The starting design, a 113-residue nanobody, sat against a largely helical patch of its target, an AMP-binding enzyme C-terminal domain-containing protein.

Target sequence: MINRGGEKIFPREIEEFLHTHPKIAEAHVVGVPDARMGEEICAWIKCKSGETITEEELKRFCKENLSHFKIPKYIKFVDTFPLTITGKVQKFIIREQATTELKLGETKSVLSAKE

Starting nanobody: EVQLVESGGGVVQPGGSLRLSCVASRIIIRDAPMAWYRQTPGNQRDWLATIFSSGGIDYADSVKGRFTVSRDNAKNTVYLQMNSLRPEDTALYYCRDSKGLYWGQGTLVTVSS

The predicted pose of the binder on its target:
């Protein structure tokens, strides 16, 4: 569950929605820290072989088919996901990598604690 | 072949109610997101609502509070209860199996005085 500005957001529902796009093979959704909202939605997207989609095209697809507060703020297109030795996707690693790459781990703790 | 059949459309006065049905065949809807859309002539289809496999429901702002989606897995049917209908709700209404990208044929709703 992601708590975005008081809204409860379930990653599995957004993943189910993203899988309806004909060019998406696999999607994993995590929450990342956000100074204003507490958490924001981050989606890592693997496209089907030979397919490409831009972030702009994907956000437009979301705007036309999903409530605005459920639209991922951060989108990353990937070829692979972080896996365990048994091949299982590790969403906590996705969250940690996304937080680091987006520089969201630096503290605004006073503001975040207020929210 | 997969078929989605909408029904329940008709002519109704403003403020009235209608209940639409979408019966699916040759697919099982309980484990897939199902969605409702509508379309007016000359415009693209507008998303209205989605019911997820979890049972969670997402509504477009334009219909939130007036429309309710439900699903009867035993009858392989999704419903759209439409209340407080307005003239701008006049459209061809479609259901969609989002996992399989299947569309129904649509059912016409006309709201006029």
């Amino acid at each position: 569950m992601i708590n975005r500005g008081g809204e409860k957001i379930f990653p599995r529902e957004i993943e189910e929605f993203l899988h309806t796009h004909p060019k998406i093979a696999e999607a994993h959704v995590v929450g990342v820290p956000d100074a204003r909202m507490g958490e924001e939605i981050c989606a890592w997207i693997k496209c089907k072989s030979g397919e490409t989609i831009t972030e702009e095209e994907l956000k437009r697809f979301c705007k036309e088919n999903l409530s605005h507060f459920k639209i991922p703020k951060y989108i990353k297109f990937v070829d692979t996901f972080p896996l365990t030795i048994t091949g299982k996707v590790q969403k906590f690693i996705i969250r940690e990598q996304a937080t680091t790459e987006l520089k969201l781990g630096e503290t605004k703790s006073v503001l975040s604690a207020k929210e | 072949e997969v078929q989605l059949v909408e029904s329940g459309g008709g002519v109704v006065q403003p403020g009235g109610s209608l209940r639409l049905s979408c019966v699916a065949s040759r697919i099982i809807i309980r484990d897939a997101p199902m969605a409702w859309y509508r379309q007016t002539p000359g415009n693209q289809r507008d998303w209205l609502a989605t019911i997820f496999s979890s049972g969670g429901i997402d509504y477009a702002d334009s219909v939130k509070g007036r429309f309710t989606v439900s699903r009867d897995n035993a009858k392989n049917t999704v419903y759209l209860q439409m209340n407080s209908l307005r003239p701008e709700d006049t459209a061809l209404y479609y259901c969609r199996d989002s996992k399989g990208l299947y569309w129904g044929q649509g059912t016409l709703v006309t709201v006029s005085s």

Binding was never measured; all structures and outcomes were computed predictions. Residues are numbered sequentially along each chain, not by an antibody scheme.

CDR2 supplied much of the interface. Its Phe52 rested against target Glu13, while Ser54 and Ser53 hydrogen-bonded to target Glu13 and Glu16, respectively. Binder Asp58 formed a salt bridge with target Lys70 and, like the backbone of neighbouring Tyr59, hydrogen-bonded to target Ser67. From the framework, Trp47 lay across the target's Asn65–Leu66–Ser67 loop, and Tyr37 hydrogen-bonded to that loop's Asn65. Pro33 in CDR1 met target Glu16, and Ser98 in CDR3 met target Thr20.

The first mutant, S98Y, put an aromatic ring in place of the serine beside target Thr20. One would expect it to bind more weakly than the starting design. It could not be placed reliably on the target, perhaps because tyrosine was too bulky here.

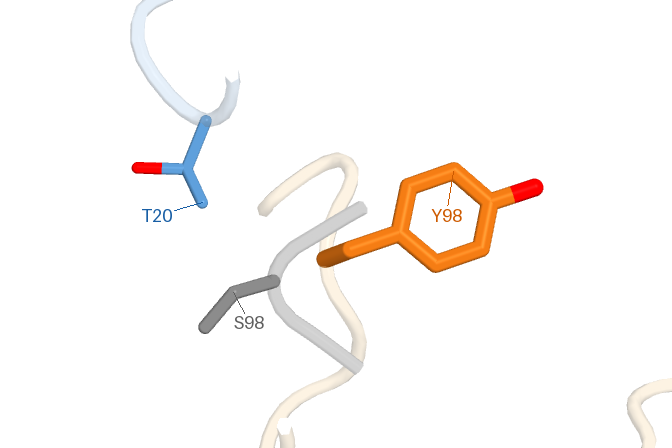
S98Y overlaid on the starting pose near target Thr20, with the old side chain gray, the new one orange and the target blue. These views use one predicted model apiece and draw its polar contacts as dashes; the description keeps to bonds found in a majority of the models.

P33K replaced the proline against target Glu16 with lysine. Versus the starting design, this mutant was probably the weaker binder. No dependable binding mode emerged, suggesting that a nearby opposite charge was not enough to favor a long, flexible side chain.

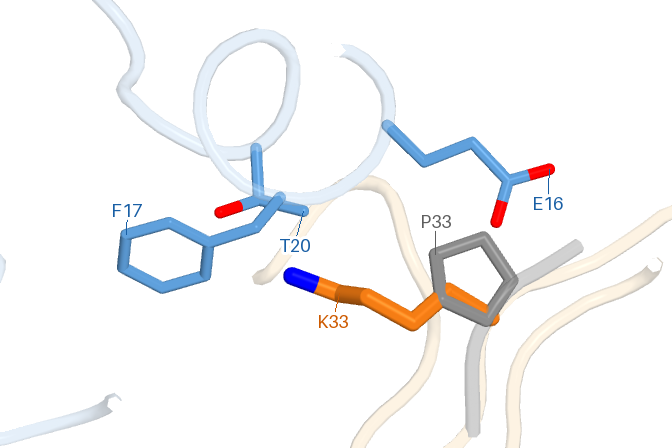
P33K overlaid near target Glu16, Phe17 and Thr20.

D58Y exchanged the aspartate engaging target Ser67 and Lys70 for tyrosine. The swap was predicted to weaken binding. Its contacts were uncertain, but a neutral ring could not have kept the salt bridge.

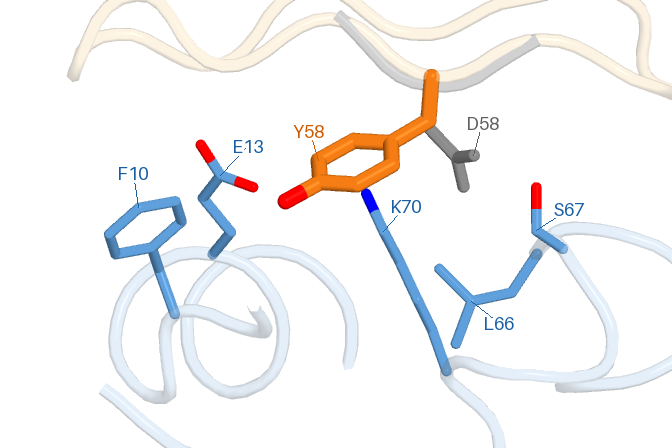
D58Y overlaid near target Leu66, Ser67 and Lys70.

P33H/S54G/L101I altered the proline at target Glu16, the serine bonded to target Glu13 and a CDR3 leucine grazing target Thr20. With these swaps, predicted affinity fell. The binder's placement was unresolved; loss of the serine hydroxyl may have contributed, though no swap was isolated.

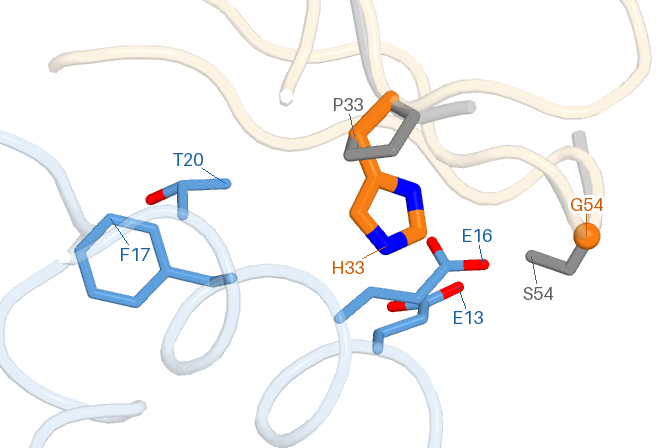
P33H/S54G overlaid near target Glu13, Glu16, Phe17 and Thr20.

D58N turned the carboxylate facing target Ser67 and Lys70 into an amide. Compared with the starting design, it produced looser modelled binding, with no trustworthy geometry. Because asparagine is about the size of aspartate, the result pointed to a role for the charge.

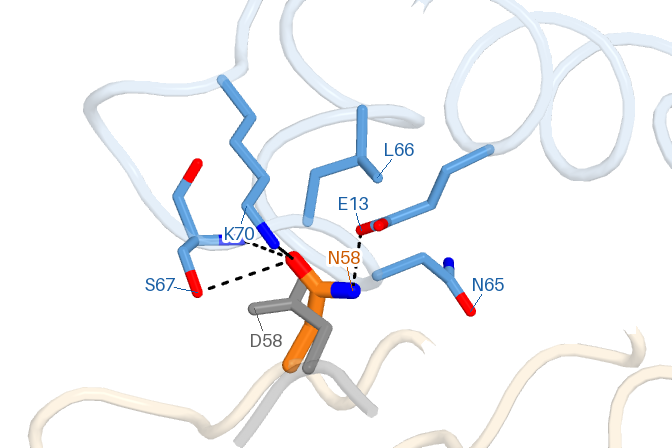
D58N with target Leu66, Ser67 and Lys70.

F52L substituted leucine for the ring resting on target Glu13. Were it adopted, the target would be expected to be held more weakly. The complex was poorly defined, possibly because leucine lacked the broad, flat packing face of phenylalanine.

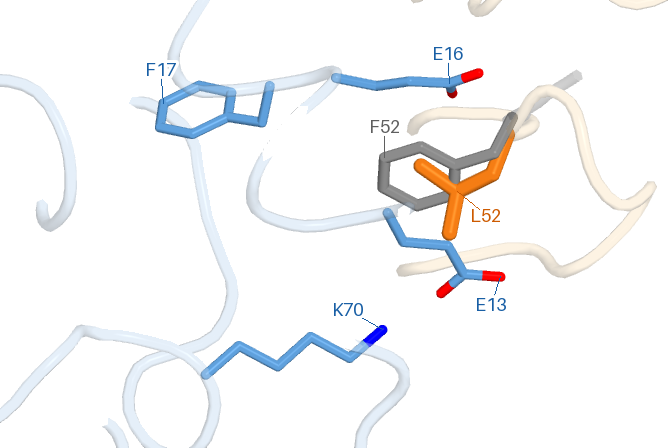
F52L overlaid near target Glu13, Glu16, Phe17 and Lys70.

F52K/S53H/S98V changed the residues contacting target Glu13, Glu16 and Thr20, respectively. One would expect this mutant to bind less tightly than the starting design. It found no settled position. Losing both the ring and the hydroxyl in CDR2 was a plausible cause, but the effects could not be separated.

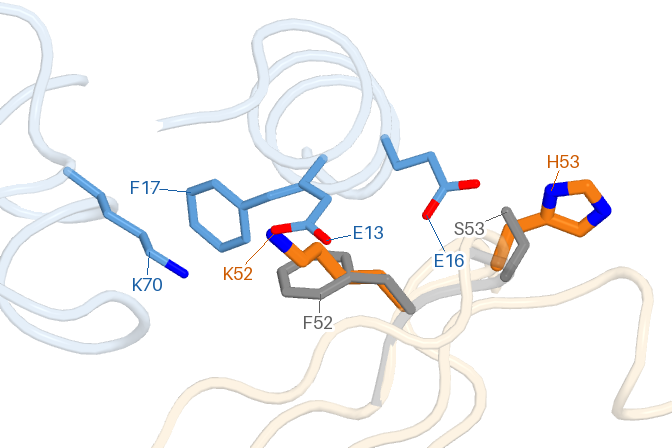
F52K/S53H overlaid near target Glu13, Glu16, Phe17 and Lys70.

P33L/Y59F/S98V replaced the proline at target Glu16, the tyrosine whose backbone bonded to target Ser67, and the serine at target Thr20. Versus the starting design, it was probably a far stronger binder, and it became the current lead. Binder Leu33 reached target Phe17 as well as Glu16, while binder Val98 and the unchanged Lys99 both lay against target Thr20. Binder Phe59 kept only a glancing contact with target Ser67. Added nonpolar packing along the target helix likely explained the gain, although no single swap could be credited.

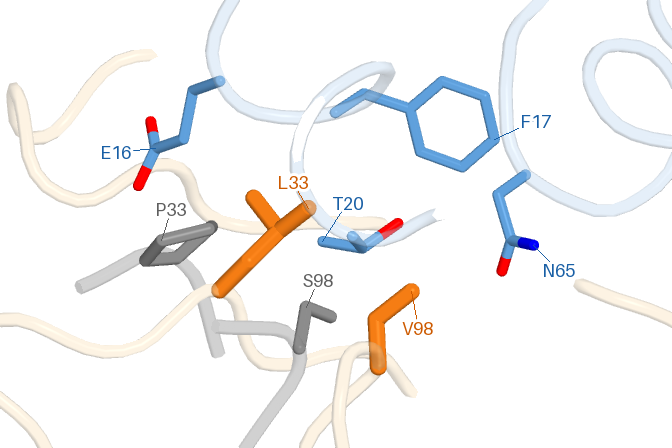
P33L/S98V with target Glu16, Phe17, Thr20 and Asn65.

R30S shortened a CDR1 arginine that had no persistent target contact. It had essentially no effect on predicted binding and was not kept. Serine likewise made no lasting contact, consistent with a position outside the interface.

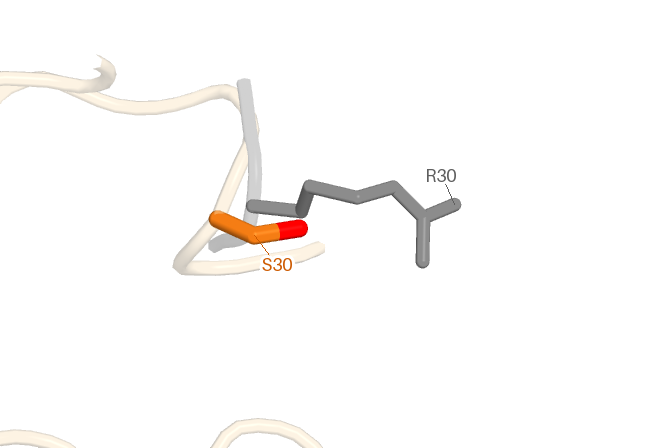
R30S, with no target residue close enough to draw.

S54R put arginine in place of the serine hydrogen-bonded to target Glu13. With the binder so modified, computed affinity fell sharply. No reliable arrangement emerged. Arginine can pair with glutamate, but may have been too long for a site that suited serine.

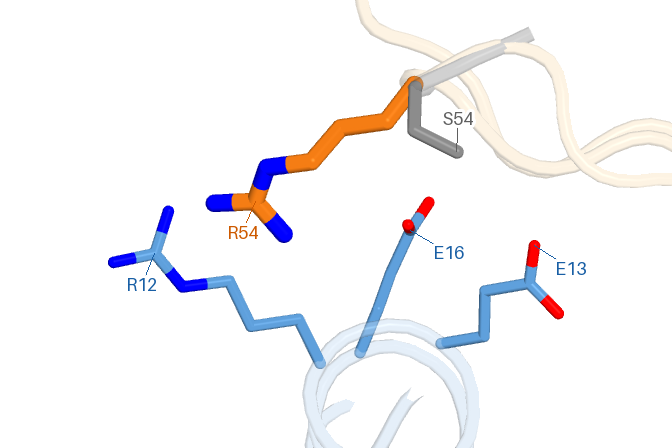
S54R with target Arg12, Glu13 and Glu16.

S53T/S54W/V98P changed the serines bonded to target Glu16 and Glu13, along with the valine at target Thr20. Compared with the current lead, it produced much looser predicted binding. Its contacts could not be assigned; tryptophan may have crowded the helix, or proline distorted CDR3.

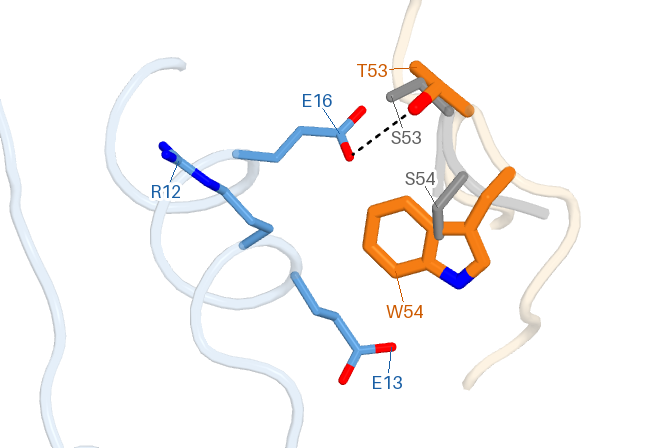
S53T/S54W with target Arg12, Glu13 and Glu16.

A32D/F52T/D58H replaced an alanine brushing target Glu16, the ring then resting on target Glu13 and Glu16, and the aspartate at target Ser67 and Lys70. With these swaps adopted, the target would probably be held far more weakly. Placement was again uncertain. An added acid near glutamate, a missing ring and a lost salt bridge could each have contributed.

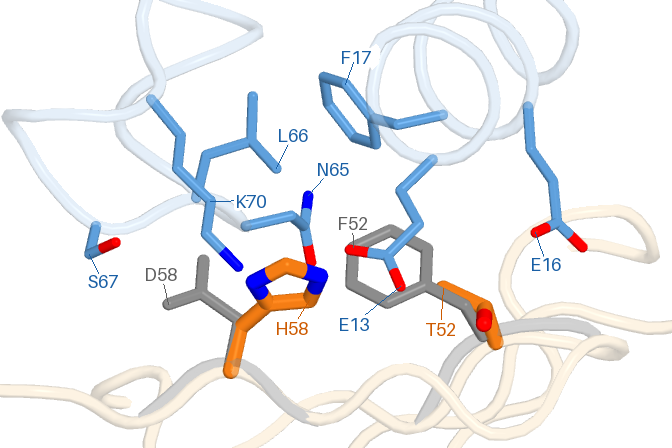
F52T/D58H overlaid near target Glu13, Glu16, Ser67 and Lys70.

L33N/S54R/I57W altered the leucine against target Glu16 and Phe17, the serine at target Glu13, and a CDR2 isoleucine skimming target Lys70. One would expect much weaker binding than with the current lead. No credible binding mode resulted. Since S54R had been very costly alone, little could be inferred about the other swaps.

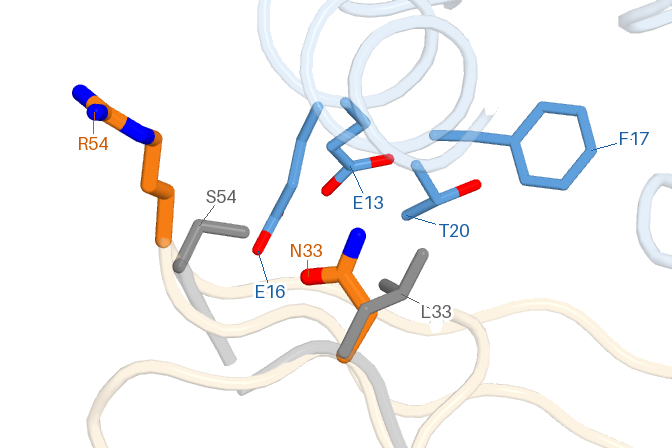
L33N/S54R overlaid near target Glu13, Glu16, Phe17 and Thr20.

I57T exchanged that same isoleucine, on the fringe of target Lys70, for a smaller, polar residue. Versus the current lead, this mutant was probably the stronger binder, and it was carried forward. Threonine also only grazed target Lys70, so the contacts did not explain the gain.

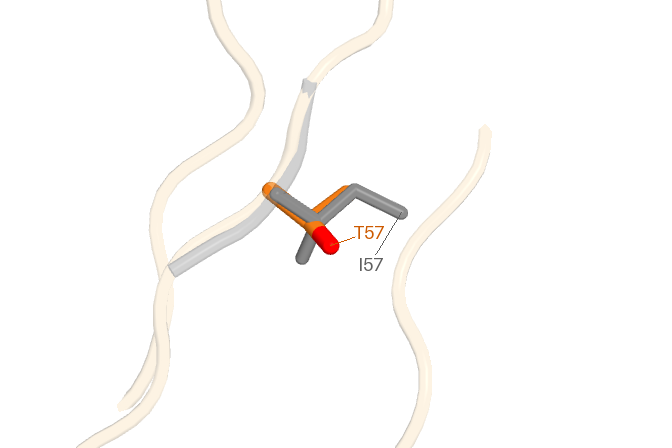
I57T, with no target residue close enough to draw.

L101N placed an amide at a CDR3 position that by then had no stable target contact. The swap improved predicted binding and joined the current lead. Asparagine made no stable contact either, so any benefit was presumably indirect.

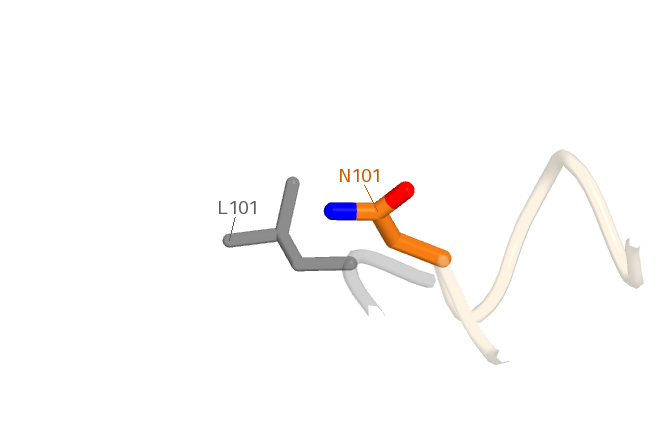
L101N, with no target residue within drawing range.

L33I/D58N/V98P changed the leucine at target Glu16 and Phe17, the aspartate at target Ser67 and Lys70, and the valine at target Thr20. Through these swaps, modelled affinity dropped steeply. Binder Ile33 and Pro98 maintained their packing, with isoleucine also reaching target Thr20, and binder Asn58 hydrogen-bonded to target Ser67 and Lys70. However, the salt bridge disappeared, as did the bond from binder Ser54 to target Glu13 and one the current lead made from its Thr57 backbone to target Lys70. These losses apparently outweighed new contacts with target His19 and Glu64.

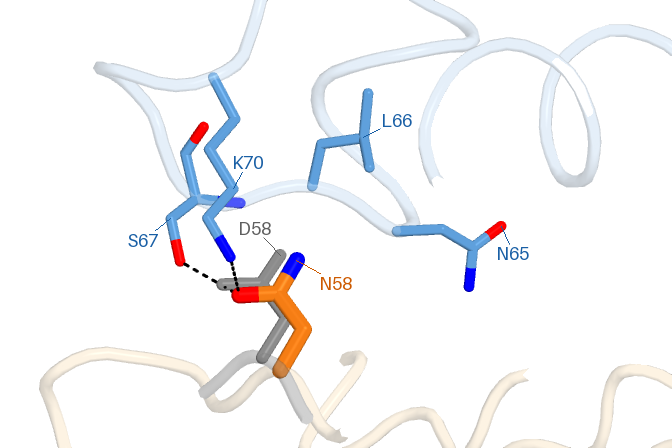
D58N with target Asn65, Leu66, Ser67 and Lys70.

G56D introduced aspartate at a CDR2 glycine lightly touching target Glu13. Compared with the current lead, it produced far looser computed binding. The new carboxylate lay against target Glu13, and the hydrogen bonds from binder Ser54 and Thr57 were lost, despite added contacts with target Phe17, Glu64 and Asn65. Repulsion between the acids likely disturbed CDR2, though losing glycine's flexibility may also have mattered.

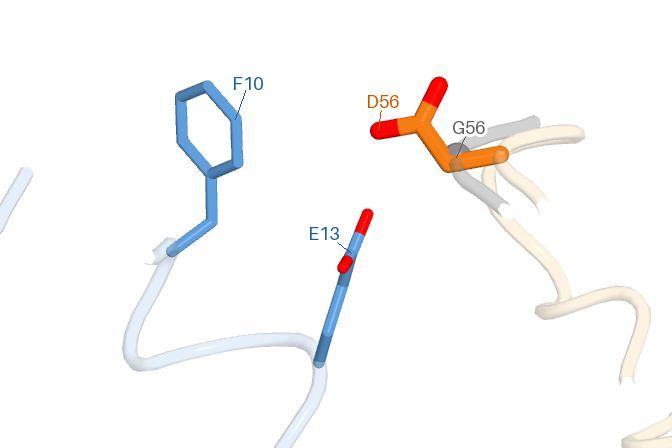
G56D with target Phe10 and Glu13.

S53N/T57Y/K99Q replaced the serine bonded to target Glu16, the threonine whose backbone bonded to target Lys70, and a lysine just reaching target Thr20. Were it adopted, the hold on the target would be expected to weaken greatly. The geometry was too uncertain to identify a cause, although both CDR2 swaps added bulk at hydrogen-bonding positions.

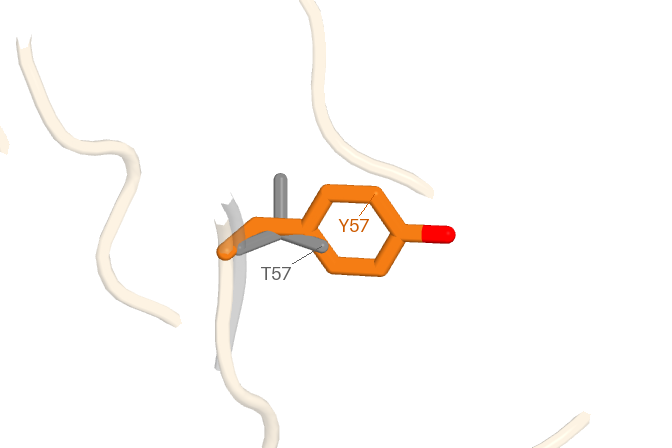
T57Y overlaid on the earlier pose, with no target residue close enough to draw.

D58T substituted threonine for the aspartate engaging target Ser67 and Lys70. One would expect it to bind more weakly than the current lead. Threonine preserved the hydrogen bonds to target Ser67 and added packing against target Leu66, with further contacts appearing nearby. Target Lys70, however, lost both its salt bridge and its bond to the binder's Thr57 backbone. As with the other swaps here, the missing negative charge was the likely cause.

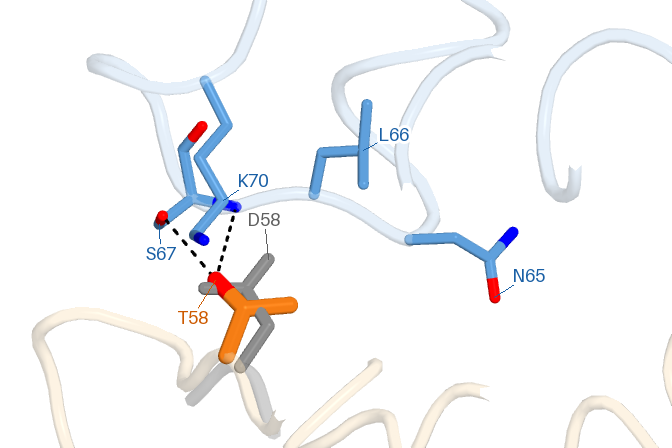
D58T with target Asn65, Leu66, Ser67 and Lys70.

The best design overall carried P33L/I57T/Y59F/S98V/L101N. It had a confidently modelled interface and was predicted to bind far more tightly than the starting design.

Final nanobody: EVQLVESGGGVVQPGGSLRLSCVASRIIIRDALMAWYRQTPGNQRDWLATIFSSGGTDFADSVKGRFTVSRDNAKNTVYLQMNSLRPEDTALYYCRDVKGNYWGQGTLVTVSS

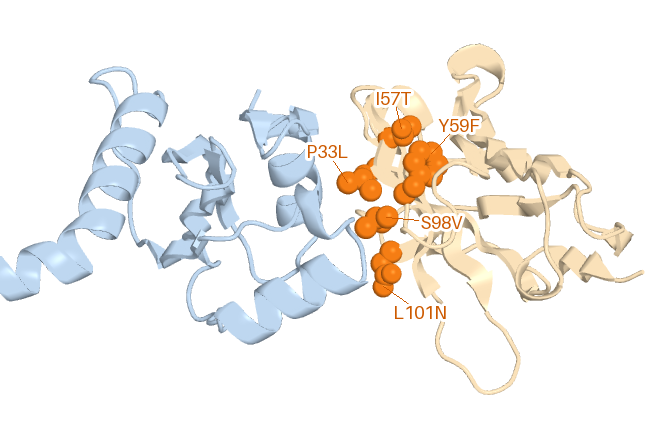
The final complex, with the target pale blue, the binder pale orange and side chains differing from the start as orange spheres.

Taken together, the predictions favored a binder with closely matched polar contacts in CDR2: aspartate at 58 for target Ser67 and Lys70, and small hydroxyl-bearing serines at 53 and 54 for target Glu16 and Glu13, beside an aromatic ring at 52. Framework Tyr37 and Trp47 held the target loop, although neither was varied. Against target Glu16, Phe17 and Thr20, moderately sized nonpolar residues were preferred, with leucine at binder position 33 and valine at 98 succeeding together with Y59F. Threonine at 57 and asparagine at 101 helped for less evident reasons. The predictions argued against removing the charge at binder position 58, placing an acid at 56 beside target Glu13, or introducing lysine at 33, arginine at 54 or tyrosine at 98.